# Fitting a nanobody to a helical site on a bacterial protein

How can a binder cover nonpolar side chains without stranding the charged and polar groups beside them? That is the problem posed by this target, a bacterial cytoplasmic protein whose helices present isoleucines and tyrosines among glutamates, histidines and an arginine.

Target sequence: MFNEKEYFKKWDPSVDYRKNPHLYNIGKGQQGVLICEPYKSEICQHWRFKTPHEASISASKIYTLFQSYLKEHDFVGADMAKKYLHMGFTRARRYANHRDGKKYDEDGNVLPQEHDAMTCDKARSAEIFKEYWRIARENPLYLKLKRKHKARLAQLVEQRFCKP

Starting nanobody (VHH): QVQLVESGGGLVQPGGSLRLSCAASRSIISSNHMGWYRQAPGKERESVASHLIKGFTLYADSVKGRFTISRDNAKNTVYLQMNSLKPEDTAVYYCTTFDSEEFAESWGQGTQVTVSS

Folding the sequences together gives this model.
């Protein structure tokens, strides 16, 4: 059984993850995205999702950073950028779905908004981030670096067991 | 800063076609965001078509199936093919792109499209 509280204690806002990439726990989904410096500060400033235009510019900026991190073989930066694209999708999608007290996916809305421009805009924002996120997570160099990082984390966990 | 120049606008009858061009002053091969917007008198500017990462395209519902965005990287040009034009399509059409090298958005000056009998 996975303990979420123990898992969240593995990220430390005082750590410089660029200098200490071995301390970066990949986690799941968008976990750690609001903690891991300097990448949070470098990426979050560009993250906007409220309109399709804002989302397209934001996703383009964050993807540009993702590519720059990969060029430097900076896996932590690339993974953080990918997580921000993911968060852009989930936040825009949640905002698009949360129209009134009834939910289709969560609260059973009787009828979708037929002419709600704001809901349509948030849905389009989510589509944009979803595409950028999908492309980023499937990048061959990103996947190679992710495998190497996972192998390093596994080695470090084994060492901790041997050094109580 | 990349400069964008639109062309191809004009007067056309309902049901007609126009092809807009947007020439960029610099290579667009690395651009992940190119788009067409329009603004009718007294209305807010609205997105018409977007050409995004890996050829992902989005269209406004009002133009879907009638308009097609495309790009030619060799010519540094973005196109908007507009078919089955309606009077409601009358507007100034603007081209935009995100320039990853300058980390900035650029806009063209616009080209007028008028659909009238």
């Amino acid at each position: 059984m996975f303990n979420e509280k123990e898992y969240f204690k593995k990220w430390d806002p005082s750590v410089d993850y660029r200098k200490n990439p071995h301390l970066y726990n990949i986690g799941k989904g968008q976990q750690g995205v609001l903690i891991c410096e300097p990448y949070k500060s470098e990426i979050c400033q560009h993250w906007r999702f409220k309109t399709p235009h804002e989302a397209s510019i934001s996703a383009s900026k964050i993807y540009t950073l993702f590519q720059s991190y990969l060029k430097e073989h900076d896996f932590v930066g690339a993974d953080m950028a990918k997580k921000y694209l993911h968060m852009g999708f989930t936040r825009a999608r949640r905002y698009a779905n949360h129209r009134d007290g009834k939910k289709y996916d969560e609260d059973g809305n009787v009828l979708p908004q037929e002419h709600d421009a704001m809901t349509c805009d948030k849905a389009r924002s989510a589509e944009i981030f979803k595409e950028y996120w999908r492309i980023a997570r499937e990048n061959p160099l990103y996947l190679k670096l992710k495998r190497k990082h996972k192998a390093r984390l596994a080695q470090l966990v084994e060492q901790r067991f041997c050094k109580p | 800063q990349v400069q964008l120049v639109e062309s191809g606008g004009g007067l056309v009858q309902p049901g007609g076609s126009l092809r807009l061009s947007c020439a960029a002053s610099r290579s667009i091969i690395s651009s992940n965001h190119m788009g067409w917007y329009r603004q009718a008198p007294g209305k807010e500017r609205e997105s018409v078509a977007s050409h995004l990462i890996k050829g992902f395209t989005l269209y406004a519902d009002s133009v879907k199936g009638r308009f097609t965005i495309s790009r030619d990287n060799a010519k540094n040009t973005v196109y908007l093919q507009m078919n089955s034009l309606k009077p409601e399509d009358t507007a100034v059409y603007y081209c935009t792109t995100f320039d990853s090298e300058e980390f900035a958005e650029s806009w063209g000056q616009g080209t007028q499209v008028t659909v009238s009998s």

All structures and binding effects here are computed, not measured. Residues are numbered sequentially along each chain, not by an antibody scheme. Every change is in the nanobody, and each mutant is built from and compared with the baseline, the best design so far.

## Mutant 1

Asn32 touches and makes a backbone hydrogen bond with target Tyr132, Lys54 touches target Ile135, and Glu105 hydrogen-bonds to target His53 while contacting Ile57. What does N32F + K54Y + E105T do?

Prediction: It ranks far worse, with no reliable binding pose. Added aromatic bulk or lost hydrogen bonds could be responsible.

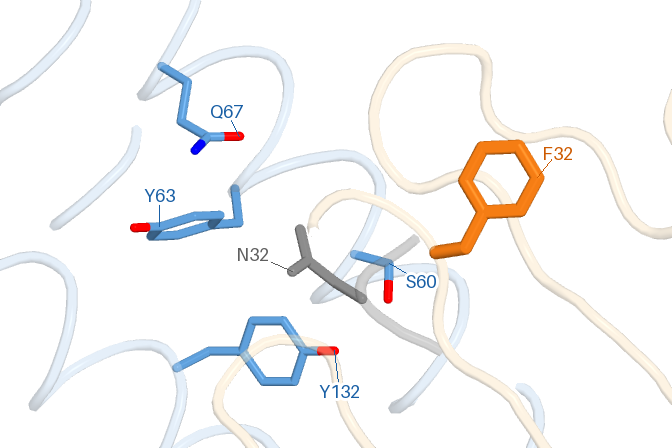
N32F near target Ser60, Tyr63 and Tyr132, with the old side chain gray, the new one orange and target residues blue. Throughout, dashed lines are the polar contacts of just the one model drawn; only those that persist from model to model count as bonds in the text.

## Mutant 2

Asn32 meets target Tyr132, Lys54 meets target Ile135, and Glu102 has no steady partner. How does N32L + K54R + E102L fare?

Prediction: It ranks better and becomes the baseline. Leu32 rests on target Ser60, Arg54 keeps the Ile135 contact, and Leu102 remains unengaged. Target Arg124 trades a salt bridge with binder Asp61 for a hydrogen bond with binder Ser47. Leucine's nonpolar packing may help, but no change is isolated.

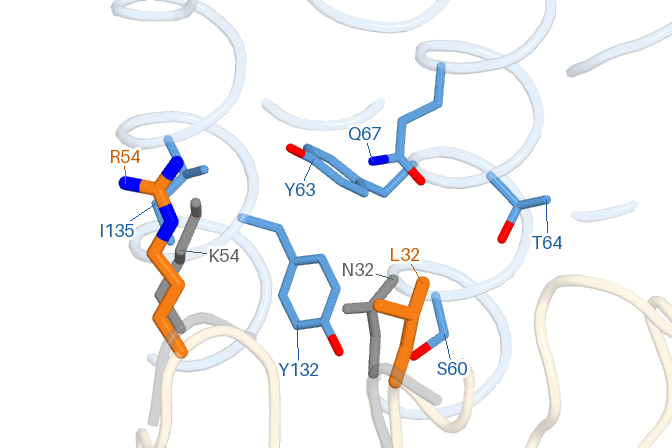
N32L + K54R near target Ser60, Tyr132 and Ile135.

## Mutant 3

Ser50 grazes target Ser56, Ile53 nestles against target Tyr63, Tyr132 and Ile135, and Phe103 contacts target His46, Lys61, Thr64 and Leu65. What follows from S50N + I53V + F103T?

Prediction: The combination is computed to be strongly unfavorable, and its placement is uncertain. Shrinking two well-packed side chains probably sacrifices nonpolar contact.

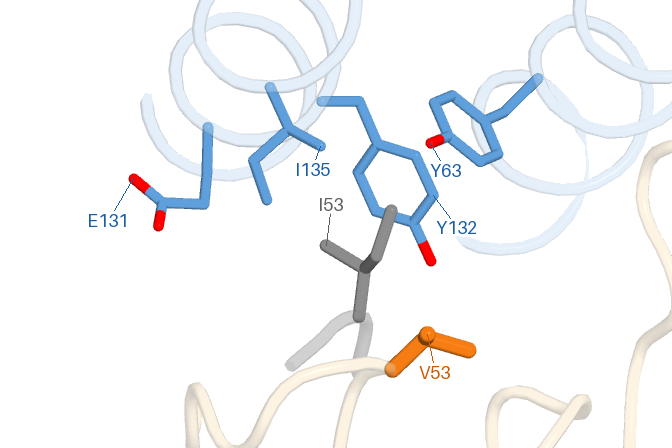
I53V among target Tyr63, Tyr132 and Ile135.

## Mutant 4

Ile53 contacts target Tyr63, Tyr132 and Ile135, the last shared with binder Arg54. Leu58 lies against target Glu127 and Ile128. How does I53T + R54Y + L58Y compare?

Prediction: It ranks far worse, without a dependable pose. Threonine may be too polar for its surroundings, or the new tyrosines too bulky.

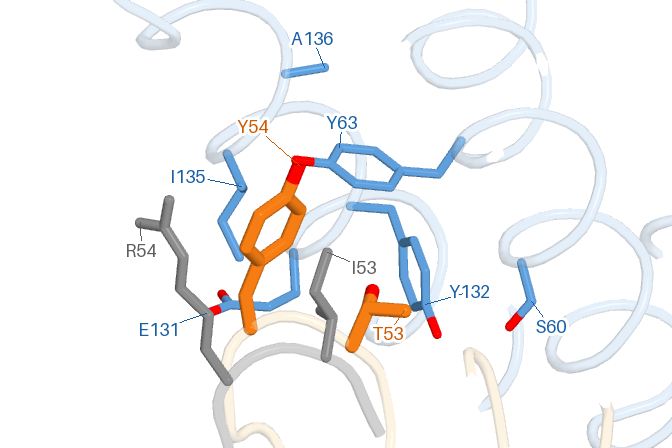
I53T + R54Y near target Tyr63, Tyr132 and Ile135.

## Mutant 5

Arg54 touches target Ile135; Phe103 meets target His46, Lys61, Thr64 and Leu65; Glu105 engages target His53 and Ile57. What about R54F + F103Y + E105D?

Prediction: This mutant ranks far worse, and no clear pose emerges. Even conservative changes may disturb the fit: tyrosine adds a hydroxyl needing a partner, and aspartate might not reach target His53.

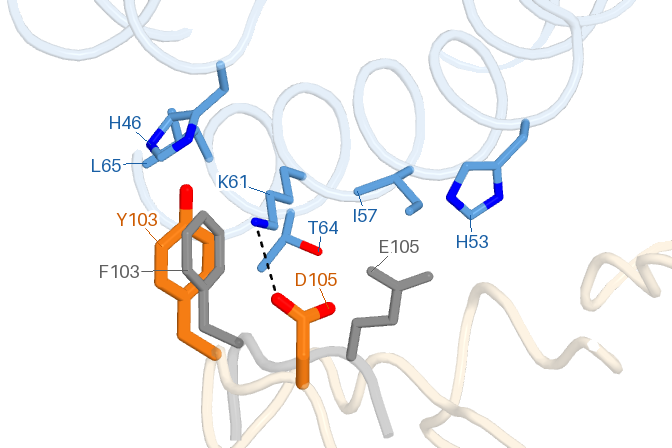
F103Y + E105D near target His46, His53, Ile57 and Lys61.

## Mutant 6

Leu52 leans on target Ile128 and Tyr132, while Phe98 covers target Ser60 and Lys61. What is the effect of L52I + F98M?

Prediction: The pair is computed to be highly unfavorable, leaving the pose unresolved. Both positions stay nonpolar, which suggests that shape matters: isoleucine branches nearer the backbone, and methionine lacks a flat ring.

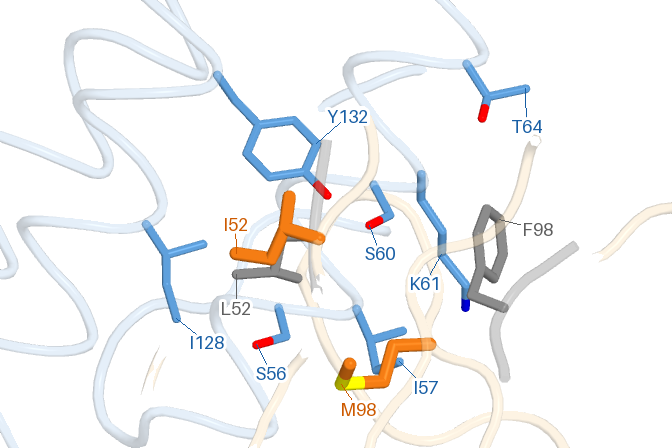
L52I + F98M near target Ser60, Lys61, Ile128 and Tyr132.

## Mutant 7

Leu32 touches target Ser60; Leu52 meets target Ile128 and Tyr132; Phe103 sits against target His46, Lys61, Thor64 and Leu65. Where does L32H + L52M + F103Y rank?

Prediction: It ranks far worse and cannot be placed reliably. F103Y recurs from mutant 5, making its hydroxyl a suspect, though other changes accompany it both times.

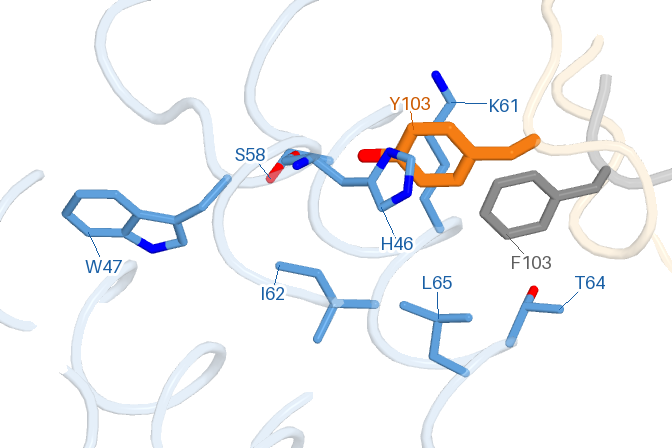
F103Y among target His46, Lys61, Thr64 and Leu65.

## Mutant 8

Ser31 has no lasting target contact, whereas Leu52 presses against target Ile128 and Tyr132. What happens with S31V + L52G?

Prediction: The pair is computed to be favorable and joins the baseline. Val31 remains unengaged and Gly52 only brushes target Tyr132, but Ile53 now reaches target Glu131, and Leu58 target Arg124. Glycine may give the CDR2 loop room to settle, although valine could also contribute.

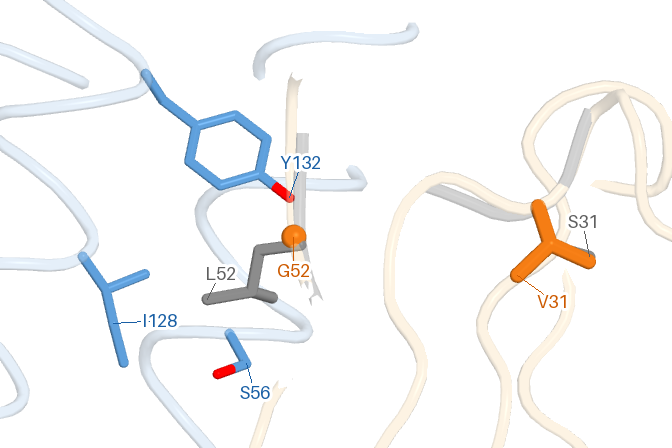
S31V + L52G with target Ser56, Ile128 and Tyr132.

## Mutant 9

Phe56 lies across target Glu127 and Glu131, and Thr96 skims target His53. How does F56H + T96I fare?

Prediction: It ranks far worse. His56 hardly reaches the glutamates, and Ile96 still only skims His53. Binder His33 gains contact with target Tyr132, but binder Leu32, Ile53 and Ser100 lose target Ser60, Tyr63 and Thor64, respectively. A smaller, more polar ring may cover the glutamates' carbon chains poorly, loosening the wider interface.

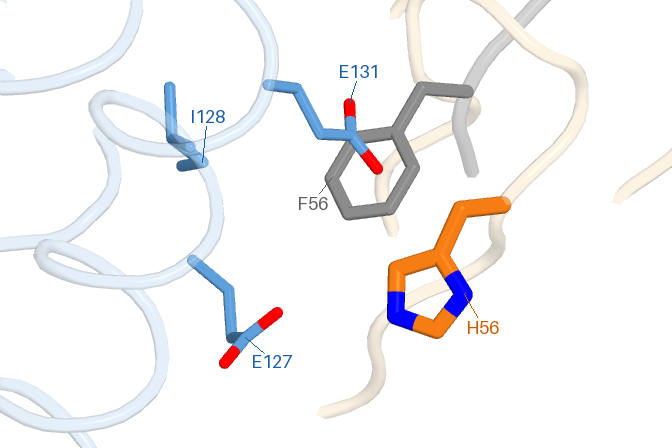
F56H beside target Glu127, Ile128 and Glu131.

## Mutant 10

Tyr59 grazes target Arg124, and Phe98 covers target Ser60 and Lys61. What does Y59R + F98R do?

Prediction: The changes are computed to be strongly unfavorable, with no trustworthy pose. Each puts positive charge near a positive target residue, so repulsion is plausible, alongside the loss of ring packing.

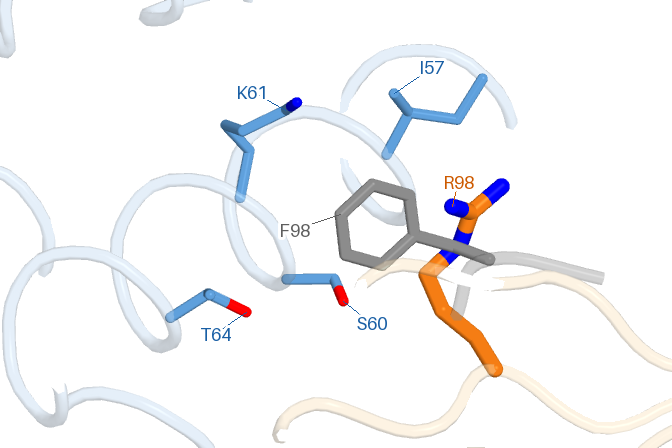
F98R near target Ile57, Ser60 and Lys61.

## Mutant 11

Met34 makes no steady target contact, while Leu58 touches target Arg124, Glu127 and Ile128. How does M34A + L58N compare?

Prediction: It ranks better and is the new baseline. Asn58 keeps contact with target Arg124 and Ile128 and hydrogen-bonds to the arginine, which also gains a backbone hydrogen bond with binder Tyr59. An amide probably suits this charged partner better than leucine does. Ala34 remains unengaged but could act indirectly.

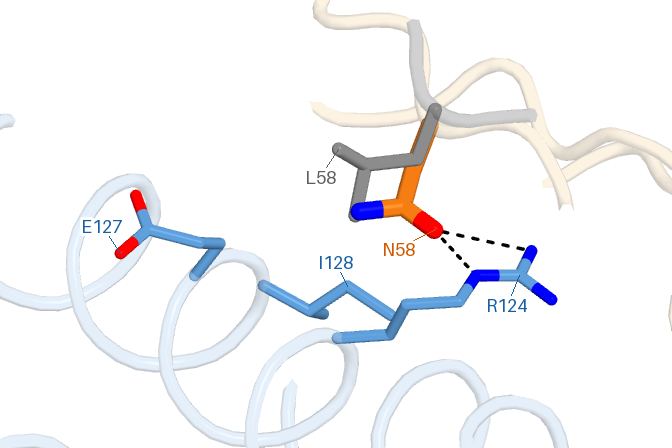
L58N beside target Arg124, Glu127 and Ile128.

## Mutant 12

His33 rests on target Ser56, and Phe98 on target Ser60 and Lys61. What follows from H33T + F98Q?

Prediction: The mutant ranks far worse, its position uncertain. Both changes remove rings, perhaps taking away flat surfaces that fit against the helix.

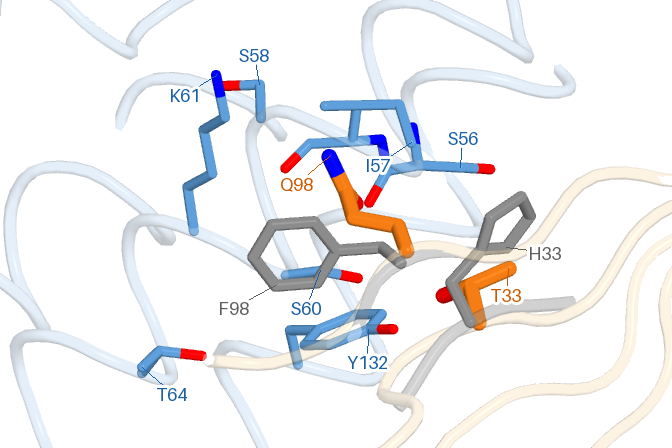
H33T + F98Q near target Ser56, Ser60 and Lys61.

## Mutant 13

Phe56 spans target Glu127, Ile128 and Glu131, while Phe98 meets target Ser60 and Lys61. What about F56T + F98D?

Prediction: It is computed to be highly unfavorable and yields no convincing pose. Any attraction between aspartate and target Lys61 apparently cannot repay the lost aromatic packing.

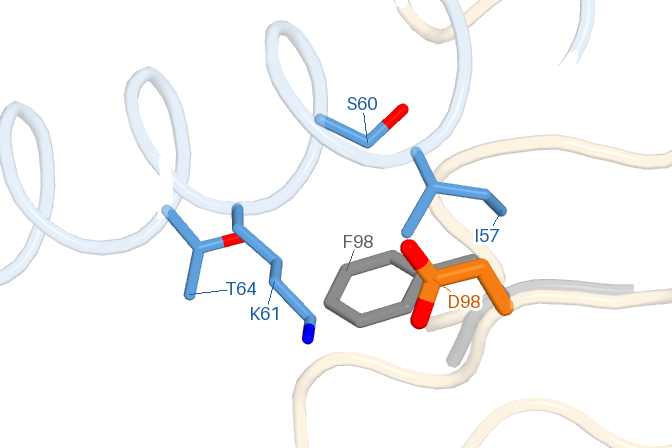
F98D near target Ser60, Lys61 and Thr64.

## Mutant 14

Tyr59 makes a backbone hydrogen bond with target Arg124, and Phe103 contacts target His46, Lys61, Thr64 and Leu65. Where does Y59K + F103I rank?

Prediction: It ranks far worse. Lys59 preserves the backbone bond, but Ile103 has no steady contact, and binder Leu32 loses target Tyr63. Losing the phenyl ring is the likelier cause, though lysine near target Arg124 may also cost something.

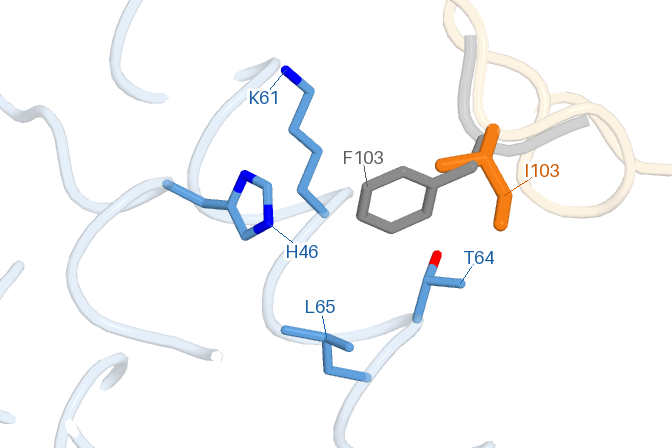
F103I with target His46, Lys61, Thor64 and Leu65.

## Mutant 15

His33 touches target Ser56, and Phe103 lies against target His46, Lys61, Thor64 and Leu65. What is the effect of H33I + F103T?

Prediction: This pair ranks far worse, with no reliable pose to inspect. Threonine is probably too short and polar to replace phenylalanine, and the share due to H33I is unknown.

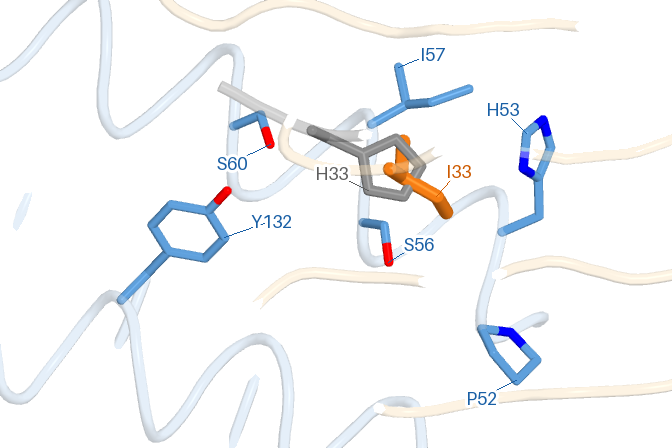
H33I near target His53, Ser56 and Ile57.

## Mutant 16

Leu32 contacts target Ser60, Tyr63 and Tyr132. Ile53 meets target Tyr63, Glu131, Tyr132 and Ile135, with a backbone hydrogen bond to Tyr132. What happens with L32I + I53D?

Prediction: The changes are computed to be strongly unfavorable, and the pose shifts. Ile32 retains only target Ser60, while Asp53 hydrogen-bonds to target Tyr132 without the former packing. Binder His33 gains a hydrogen bond to target Ser56 and contact with Ile57. Binder Ser47 now touches target His53 but loses its bonds to Arg124, and binder Asn58 loses target Ile128. A charge in a largely nonpolar patch, near target Glu131, probably drives the rearrangement.

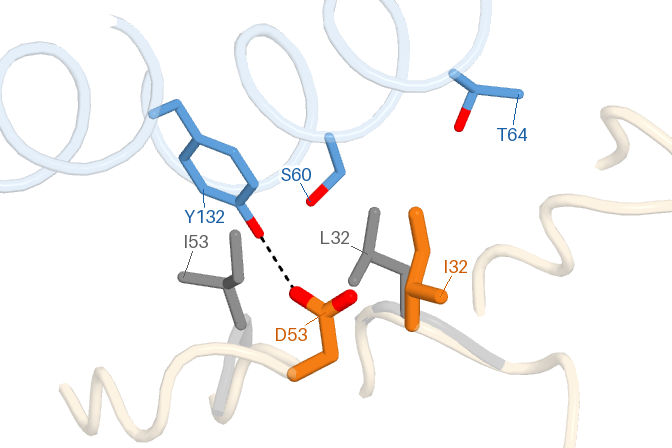
L32I + I53D with target Ser60, Thr64 and Tyr132.

## What this target wants

Mutant 11 is the overall best. It carries S31V + N32L + M34A + L52G + K54R + L58N + E102L, ranks far better than the start, and has a confidently predicted interface.

Final sequence: QVQLVESGGGLVQPGGSLRLSCAASRSIISVLHAGWYRQAPGKERESVASHGIRGFTNYADSVKGRFTISRDNAKNTVYLQMNSLKPEDTAVYYCTTFDSELFAESWGQGTQVTVSS

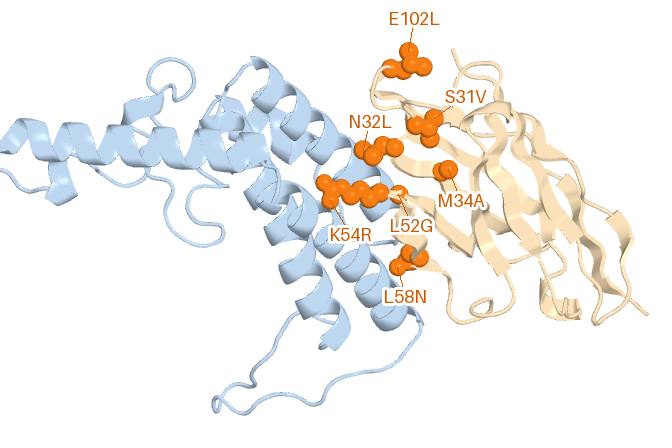
The final complex, with the target pale blue, the binder pale orange and side chains that differ from the start as orange spheres.

The predictions favor closely fitted nonpolar side chains: Ile53 against target Tyr63, Tyr132 and Ile135; Phe56 across target Glu127, Ile128 and Glu131; Phe98 over target Ser60 and Lys61; and Phe103 against target His46, Lys61, Thor64 and Leu65. Binder Leu32, His33 and Arg54 extend this packing, and tiny Gly52 may let it settle.

At the edges, they favor hydrogen-bonding partners. Binder Ser47, Asn58 and the Tyr59 backbone engage target Arg124, while binder Tyr37 and Glu105 bond to target His53, with binder Trp107 packed alongside.

The predictions disfavor mutants that replace the interface phenylalanines, His33 or Glu105, make position 53 smaller or polar, or put an aromatic ring at 54 or a positive charge at 59. Because every mutant combines changes, these preferences for individual positions remain inferences.